Student: The target is an HTH gntR-type domain-containing protein from Streptosporangiales. Its site is a patch of helices and adjoining loops toward the N-terminus, and the binder is a nanobody.

Target sequence: MSPRSTPWGTYAQIADALRTRITDGDLAPGSPLPSEAALGQEFGVSRTTIRRALASLESEKLIRPLPGTGRVVCDPDGQEDGSTQQPQYRRIATDLRAQITDGVLAPGAALPSEAAIVQTYQVSRGTARQALSDLEGAGLIRSVHGKGRFVRGPENPSR

Starting nanobody: QWQLVESGGGLVQAGGSLRLSCTASGFDFSKAMMGWYRQTAGNEREWVALISRGGNAYYADSVKGRFTISRDNAKNTVYLQMNSLKPEDTAVYYCTATVLDSEYGEDYQYWGQGTPVTVSS

The predicted pose of the binder on its target:
């Protein structure tokens, strides 16, 4: 048998460790994280494992990519509760995706505005924007300039 | 060929202390990221602590301030000092080690067999 290789368990440990530092405030909101290379050096793991740990934290809305800089710790988006509610944008995206799949939001229908999402889900505007961006990146919705975001029509049924 | 052997588990009253040890062989301990997980029956493993190869310690919220992870590279041993134990700390505790193999660029993770800890009220 080849040596045990369980990258899934390895990245989870690193994600948990960094999550705790973020939630404790040791890594302050708005501050940059160390680079992937620096984290690999610190933990003694591959860059691929670091990238997976960071992806996990991004899905939890604890960090976000910032082009040209790397990753930064997310602000609580103006909410005074102080606690980061993971996985808020993922939950919102899942709910909206289900509405699209179930036909509640039909092809061509308008999605809720960012403001409506903020009010409905009790989240920051940044969280609402991230949820909508996730759906757009998945090919489920499109932005229409000056009109908002809409469920993609049936022009790509194989998607 | 490689091995992680945990010891130091047992039965302790709430508020008491235990020190777990995990002795490693078959890989370069000084380059390893060492960690502890715990598991209750029928549940997923829960991360407890890790210590980087450089000695930086990280803790789960549930144990922060009560548990201390440390390493002794000369003895190839990682320790978990558990103070102010609570009944909810009852679990099987697993030592883990992660080593980057620079020749293949892959991370290898090793798990011990586990040492049971029971905290009675």
């Amino acid at each position: 048998m080849s040596p045990r290789s369980t990258p899934w368990g390895t990245y989870a440990q690193i994600a948990d460790a960094l999550r705790t530092r973020i939630t404790d405030g040791d890594l302050a909101p708005g501050s940059p994280l160390p680079s992937e290379a620096a984290l690999g050096q610190e933990f003694g793991v591959s860059r691929t494992t670091i990238r997976r740990a960071l992806a996990s934290l991004e899905s939890e809305k604890l960090i976000r990519p910032l082009p040209g800089t790397g990753r930064v710790v997310c602000d609580p988006d103006g909410q005074e509760d102080g606690s980061t509610q993971q996985p808020q944008y993922r939950r919102i995206a899942t709910d909206l995706r289900a509405q699209i799949t179930d036909g509640v939001l039909a092809p061509g229908a308008a999605l809720p505005s960012e403001a409506a999402i903020v009010q409905t889900y009790q989240v920051s505007r940044g969280t609402a924007r991230q949820a909508l961006s996730d759906l757009e990146g998945a090919g489920l919705i499109r932005s229409v300039h000056g009109k908002g975001r809409f469920v993609r029509g049936p022009e790509n049924p194989s998607r | 060929q490689w091995q992680l052997v945990e010891s130091g588990g047992g039965l302790v009253q709430a508020g008491g202390s235990l020190r777990l040890s995990c002795t490693a062989s078959g890989f370069d301990f000084s380059k390893a990221m060492m960690g502890w997980y715990r598991q209750t029956a029928g549940n997923e493993r829960e991360w407890v602590a890790l210590i980087s190869r450089g000695g930086n310690a990280y803790y789960a919220d549930s144990v922060k301030g009560r548990f201390t992870i440390s390493r002794d590279n000369a003895k190839n041993t990682v320790y978990l000092q558990m103070n102010s134990l609570k009944p909810e700390d009852t679990a099987v505790y697993y030592c883990t080690a992660t080593v980057l193999d620079s020749e293949y660029g892959e991370d290898y993770q090793y798990w011990g067999q586990g040492t049971p800890v029971t905290v009675s009220s």

How do they fit together?

Tutor: The structures and binding effects are all predictions, so they may be mistaken. The nanobody's framework, CDR1 and CDR2 cover the helical surface around target Q13, A17 and F43. CDR2 also meets target E42, while CDR3 reaches target T10, V45 and S46. Each design is compared with the best so far, the parent sequence.

Student: What does R53A do in CDR2?

Tutor: It scores about level with the parent sequence, which stays. Arginine hydrogen-bonds to the backbone of target Q41 and rests against G44. Alanine loses both contacts, but binder residues 52 to 54 gain hydrogen bonds to the backbone of target E42, which may compensate.

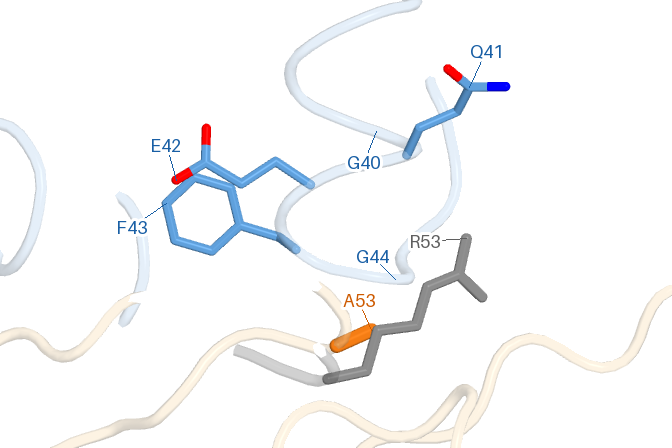
R53A beside target Q41, E42 and G44, with the old side chain gray, the new one orange and target residues blue. Only one of the repeated predictions is pictured each time, with dashes for its possible hydrogen bonds; only those that persist from model to model count as bonds in the text.

Student: And Q109E in CDR3?

Tutor: This design is predicted to bind better and becomes the parent sequence. Glutamine only grazes the target's N-terminal region, and glutamate likewise just brushes target G9 and T10, so its own contacts don't explain the gain. The effect may be indirect: binder T98 gains a hydrogen bond to target T10, and binder S52 now touches target F43.

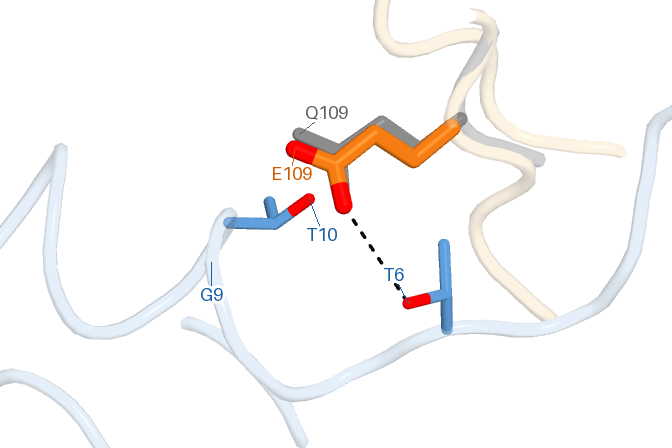
Q109E near target T6, G9 and T10, with the old binder overlaid on the new pose.

Student: How about L50F+S52K+D107Y?

Tutor: It scores far below the parent sequence and has no reliable pose. In the parent, binder L50 and S52 lie against target F43, while D107 in CDR3 hydrogen-bonds to target S46 and T49. Larger side chains might crowd these spots, and tyrosine lacks the carboxylate, but the three effects can't be separated.

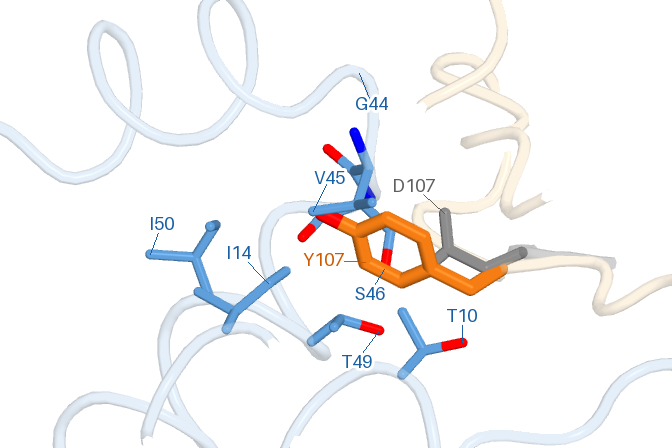
D107Y overlaid on the earlier pose, near target V45, S46 and T49.

Student: What happens with E106G+E109Q in CDR3?

Tutor: That is a much poorer predicted binder. Binder position 106 has no lasting target contact either way. The restored Q109 leans on target P7, and binder T98 loses its hydrogen bond to target T10. Glycine might also loosen the loop.

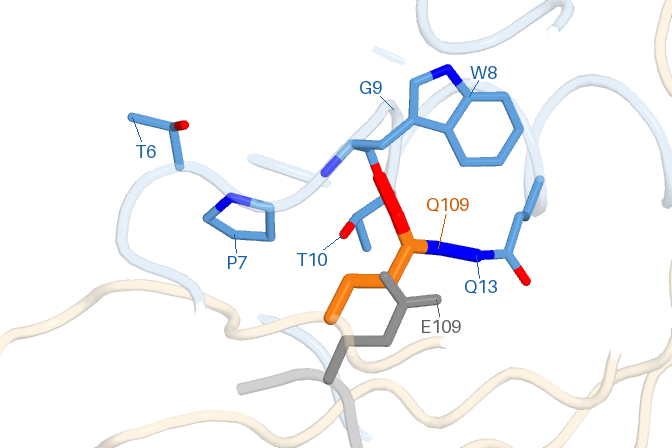
E109Q near target P7, G9 and T10.

Student: What about S52H+Y58K in CDR2?

Tutor: It is expected to be a far weaker binder, and its placement is uncertain. The parent's Y58 spreads over target A17, R21 and F43 and hydrogen-bonds to E42. Lysine lacks that broad ring, and histidine may be too large for serine's place beside target E42 and F43.

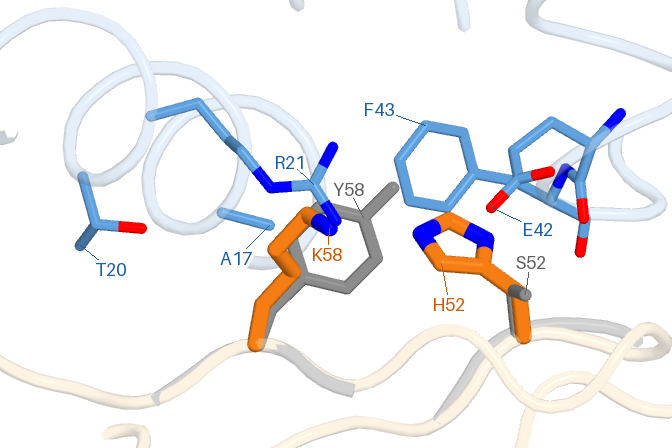
S52H+Y58K overlaid on the earlier pose, near target A17, R21, E42 and F43.

Student: And N56S+A57T, in the same loop?

Tutor: This pair scores above the parent sequence, and both substitutions carry forward. N56 only skims target E42, whereas the shorter serine hydrogen-bonds to it. A57 hardly reaches target R21, whereas T57 bonds to it through its own backbone. Binder G54 also gains a backbone bond to target E42, and binder W47 reaches target T20, though binder L50 loses target A17. Together, the substitutions seem to seat CDR2 better.

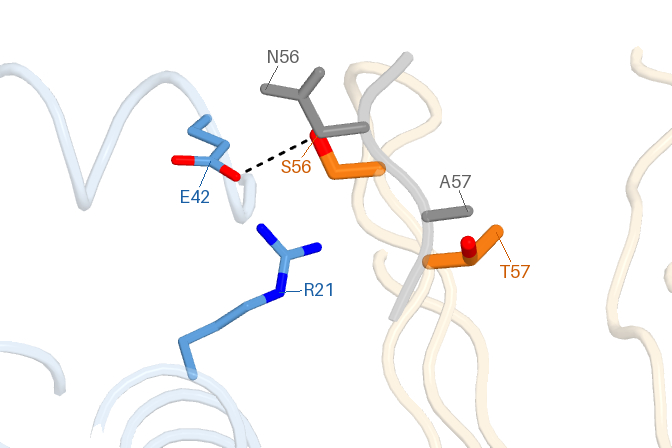
N56S+A57T beside target R21 and E42.

Student: How does R53A+E109Q fare?

Tutor: It is predicted to bind much worse. Alanine gives up R53's hydrogen bonds to the backbone of target Q41 and E42. Glutamine still touches target G9 but lacks the bond E109 makes here to the backbone of target T10. The earlier single substitutions cast more suspicion on E109Q, although the parent sequence has since changed.

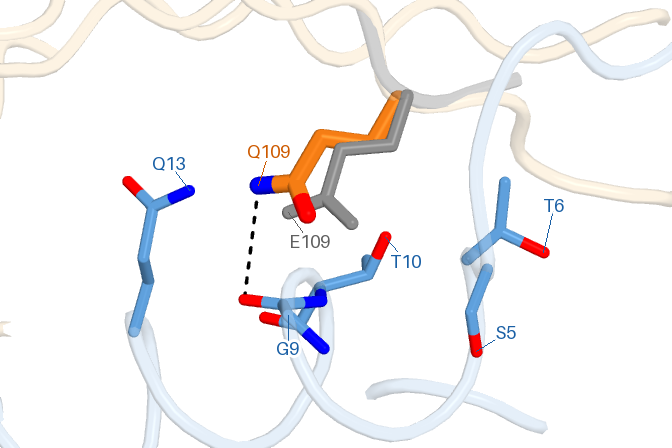
E109Q near target G9 and T10, with the old binder overlaid on the new pose.

Student: What about R53K+G54L+Y104T?

Tutor: It is expected to be a stronger binder and becomes the parent sequence. In CDR2, lysine loses arginine's contacts with target Q41 but keeps those with E42 and G44. Leucine retains glycine's backbone bond and adds packing against target Q41 and E42. Position 104 in CDR3 makes no persistent contact before or after. Leucine covering the carbon portions of those polar residues is a plausible reason, but no design isolates it.

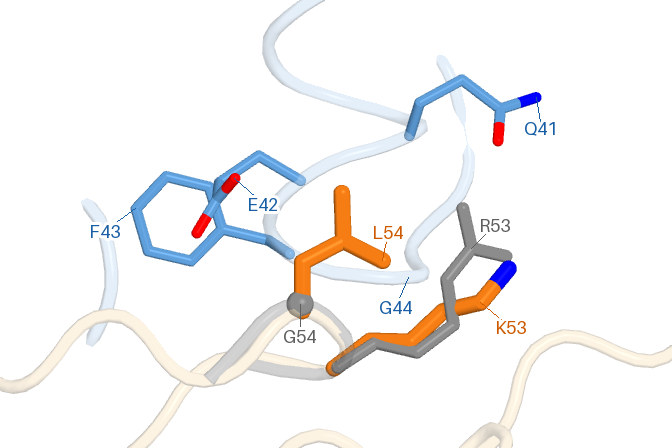
R53K+G54L beside target Q41, E42, F43 and G44.

Student: What comes of K53N+T98V+D107H?

Tutor: The design scores far below the parent sequence, with no dependable pose to inspect. Valine lacks the hydroxyl that suits binder T98 to target T10, and histidine replaces the carboxylate facing target S46 and T49. Asparagine may also lose K53's packing on target G44. Any of these could contribute.

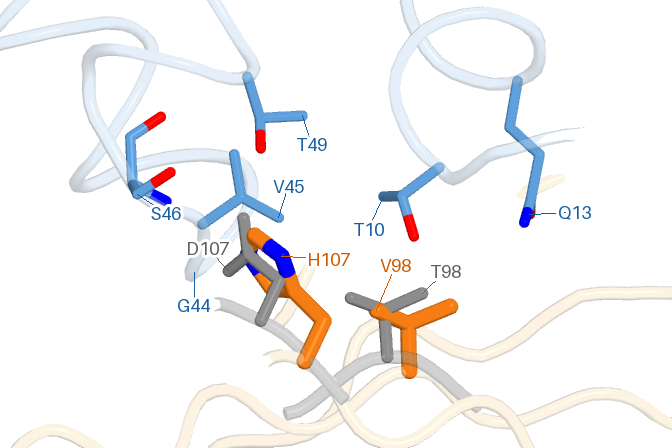
T98V+D107H near target T10, S46 and T49.

Student: And K31T+K53E+Y58H?

Tutor: This is a far poorer predicted binder, and its contacts are uncertain. The parent's K31, in CDR1, scarcely meets target G44. Glutamate at binder position 53 could be repelled by target E42, while histidine offers a smaller, more polar ring where Y58 covers target A17, R21 and F43.

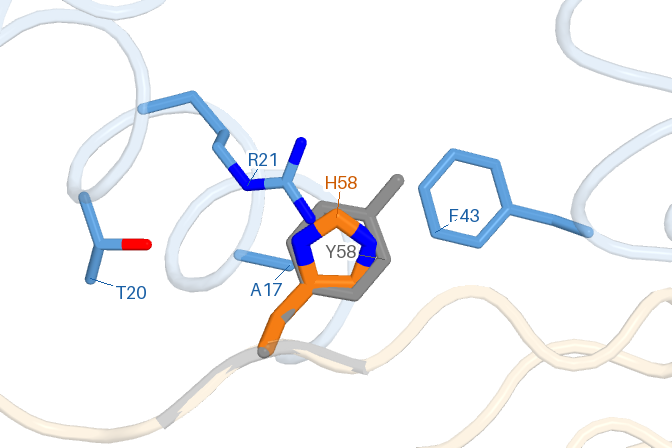
Y58H overlaid on the earlier pose, near target A17, R21 and F43.

Student: How about Y58M+L100H+E109S?

Tutor: It is predicted to bind far worse and cannot be placed reliably. Three packing contacts are at stake: binder Y58 around target F43, binder L100 on target V45 and S46, and binder E109 on target G9. Flexible methionine may be a poor stand-in for a flat ring, but its share is unknown.

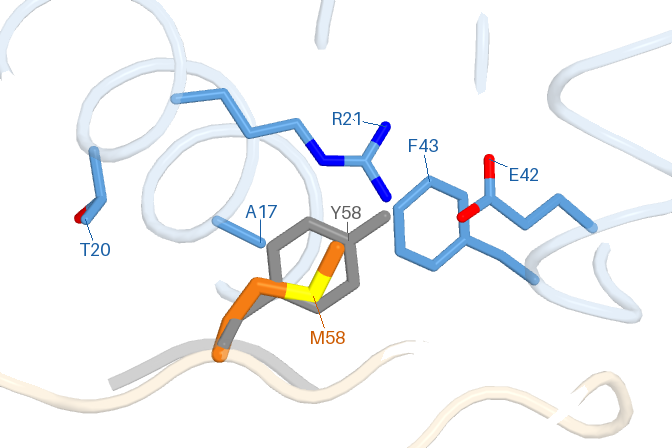
Y58M near target A17, R21 and F43.

Student: What does K53R+V99Y+E109Q do?

Tutor: It scores below the parent sequence. Arginine regains its bond to the backbone of target Q41, and Y99 in CDR3 brushes target G44, where valine has no stable contact. Q109 trades packing on target G9 for a backbone bond with target S5. Binder T98 loses its bond to target T10 and framework R45 leaves target W8, which may outweigh the gains.

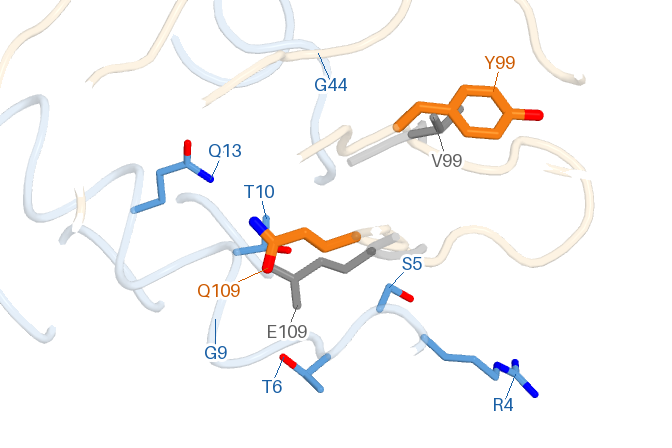
V99Y+E109Q near target S5, G9, T10 and G44.

Student: And Y59H+T98H+L100H?

Tutor: That design is expected to be a weaker binder. Position 59 in CDR2 only grazes target T20 either way, and H100 keeps leucine's contacts with target V45 and S46. H98 touches target T10 and V45 but lacks threonine's hydrogen bond. That loss may matter, as may the lost packing of binder R45 on target W8 and binder D107 on target S46.

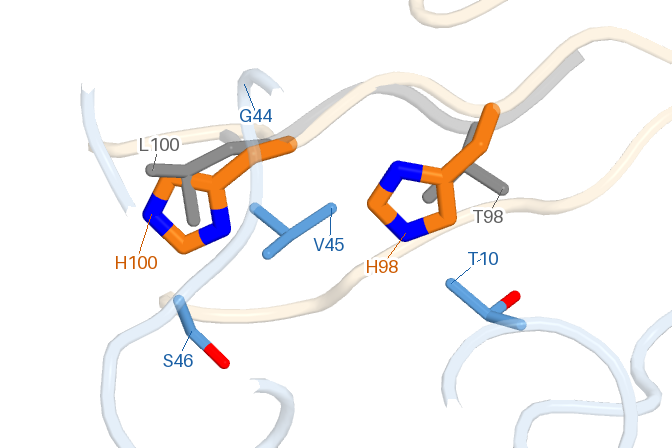
T98H+L100H beside target T10, V45 and S46.

Student: What about S52N alone?

Tutor: It is a much poorer predicted binder. Serine hydrogen-bonds to both the backbone and side chain of target E42 and nestles against E42 and F43. Asparagine keeps only the backbone bond. Binder K53 loses its contacts with target E42 and G44, and binder W47 leaves target T20, although binder Y58 gains a bond to target E42. This single substitution suggests a tight space suited to a small hydroxyl side chain.

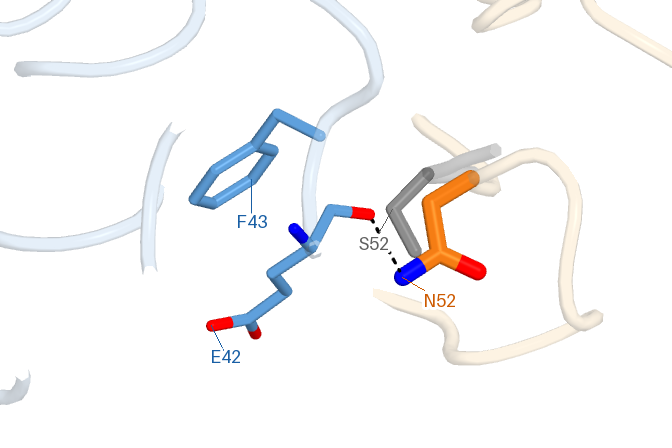
S52N beside target E42 and F43.

Student: How does K53A+S56T+S102E compare?

Tutor: It is predicted to bind worse. Alanine keeps the backbone bond to target E42 but loses lysine's packing on G44. Threonine preserves serine's bond to target E42, and position 102 in CDR3 still has no regular partner. The framework even gains contacts, including a salt bridge from binder E44 to target R97, so the contacts don't clearly explain the decline.

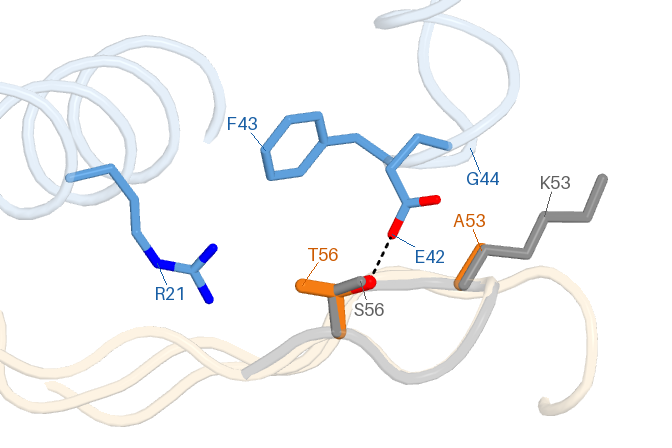
K53A+S56T near target E42 and G44, with the old binder overlaid on the new pose.

Student: And T96P+E109Y in CDR3?

Tutor: The pair scores below the parent sequence. Proline loses threonine's hydrogen bond to target Q13 and might strain the base of the loop. Tyrosine exchanges glutamate's contact with target G9 for packing on T10 and a backbone bond with R4, apparently without making up the difference.

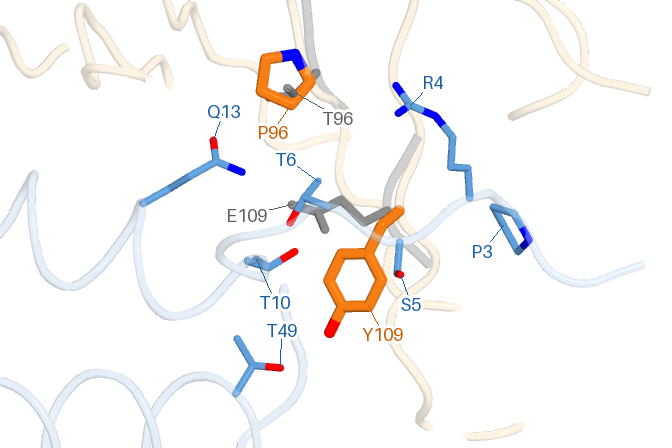
T96P+E109Y near target R4, T10 and Q13.

Student: What happens with S56N+Y58V?

Tutor: It is expected to be a much weaker binder, with no trustworthy pose. Asparagine replaces the serine that bonds to target E42, and valine is probably too short to span target A17, R21 and F43 as tyrosine does. The parent sequence stays.

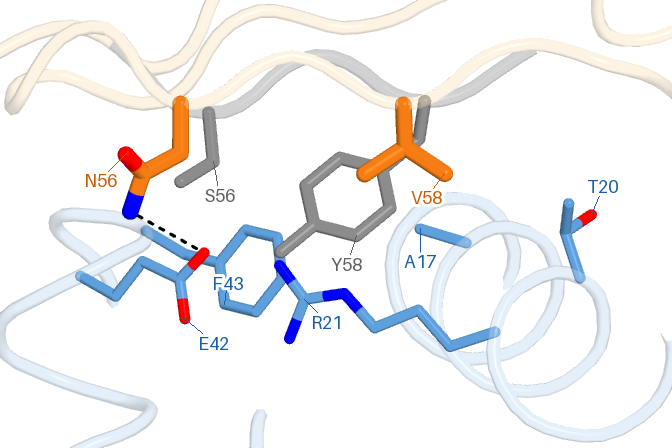
S56N+Y58V near target A17, R21, E42 and F43.

Student: Which design is best overall?

Tutor: The one carrying R53K+G54L+N56S+A57T+Y104T+Q109E. It is predicted to bind far better than the starting nanobody, and its interface is modelled with confidence.

Final sequence: QWQLVESGGGLVQAGGSLRLSCTASGFDFSKAMMGWYRQTAGNEREWVALISKLGSTYYADSVKGRFTISRDNAKNTVYLQMNSLKPEDTAVYYCTATVLDSETGEDYEYWGQGTPVTVSS

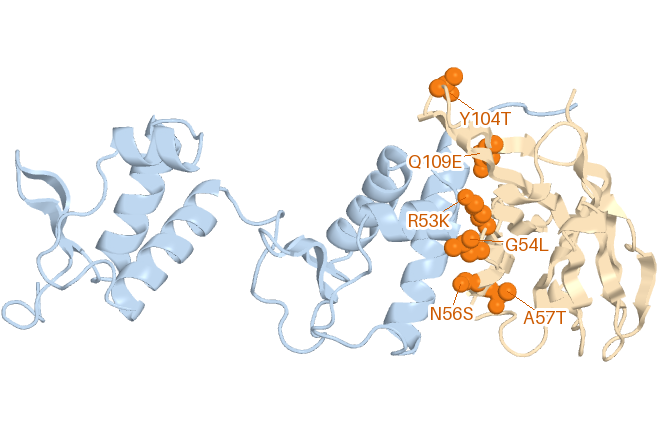
The whole final complex, with the target pale blue, the binder pale orange and side chains that differ from the start as orange spheres.

Student: So what does this target want from a binder?

Tutor: The predictions favor a CDR2 fitted closely around target E42 and F43. That means small hydrogen-bonding serines at binder positions 52 and 56, a long lysine or arginine at 53, leucine at 54, threonine at 57, and tyrosine at 58 across target A17, R21 and F43. Binder M33, W47 and L50 supply hydrophobic packing alongside.

In CDR3, they favor threonines at 96 and 98 to bond with target Q13 and T10, leucine at 100 against target V45, aspartate at 107 for the hydroxyls of target S46 and T49, and glutamate at 109.

They argue against enlarging binder S52, replacing Y58 or D107, or returning E109 to glutamine. The preferences at 52 and 109 have support from single substitutions. The others rest on combined substitutions or modelled contacts and are less certain.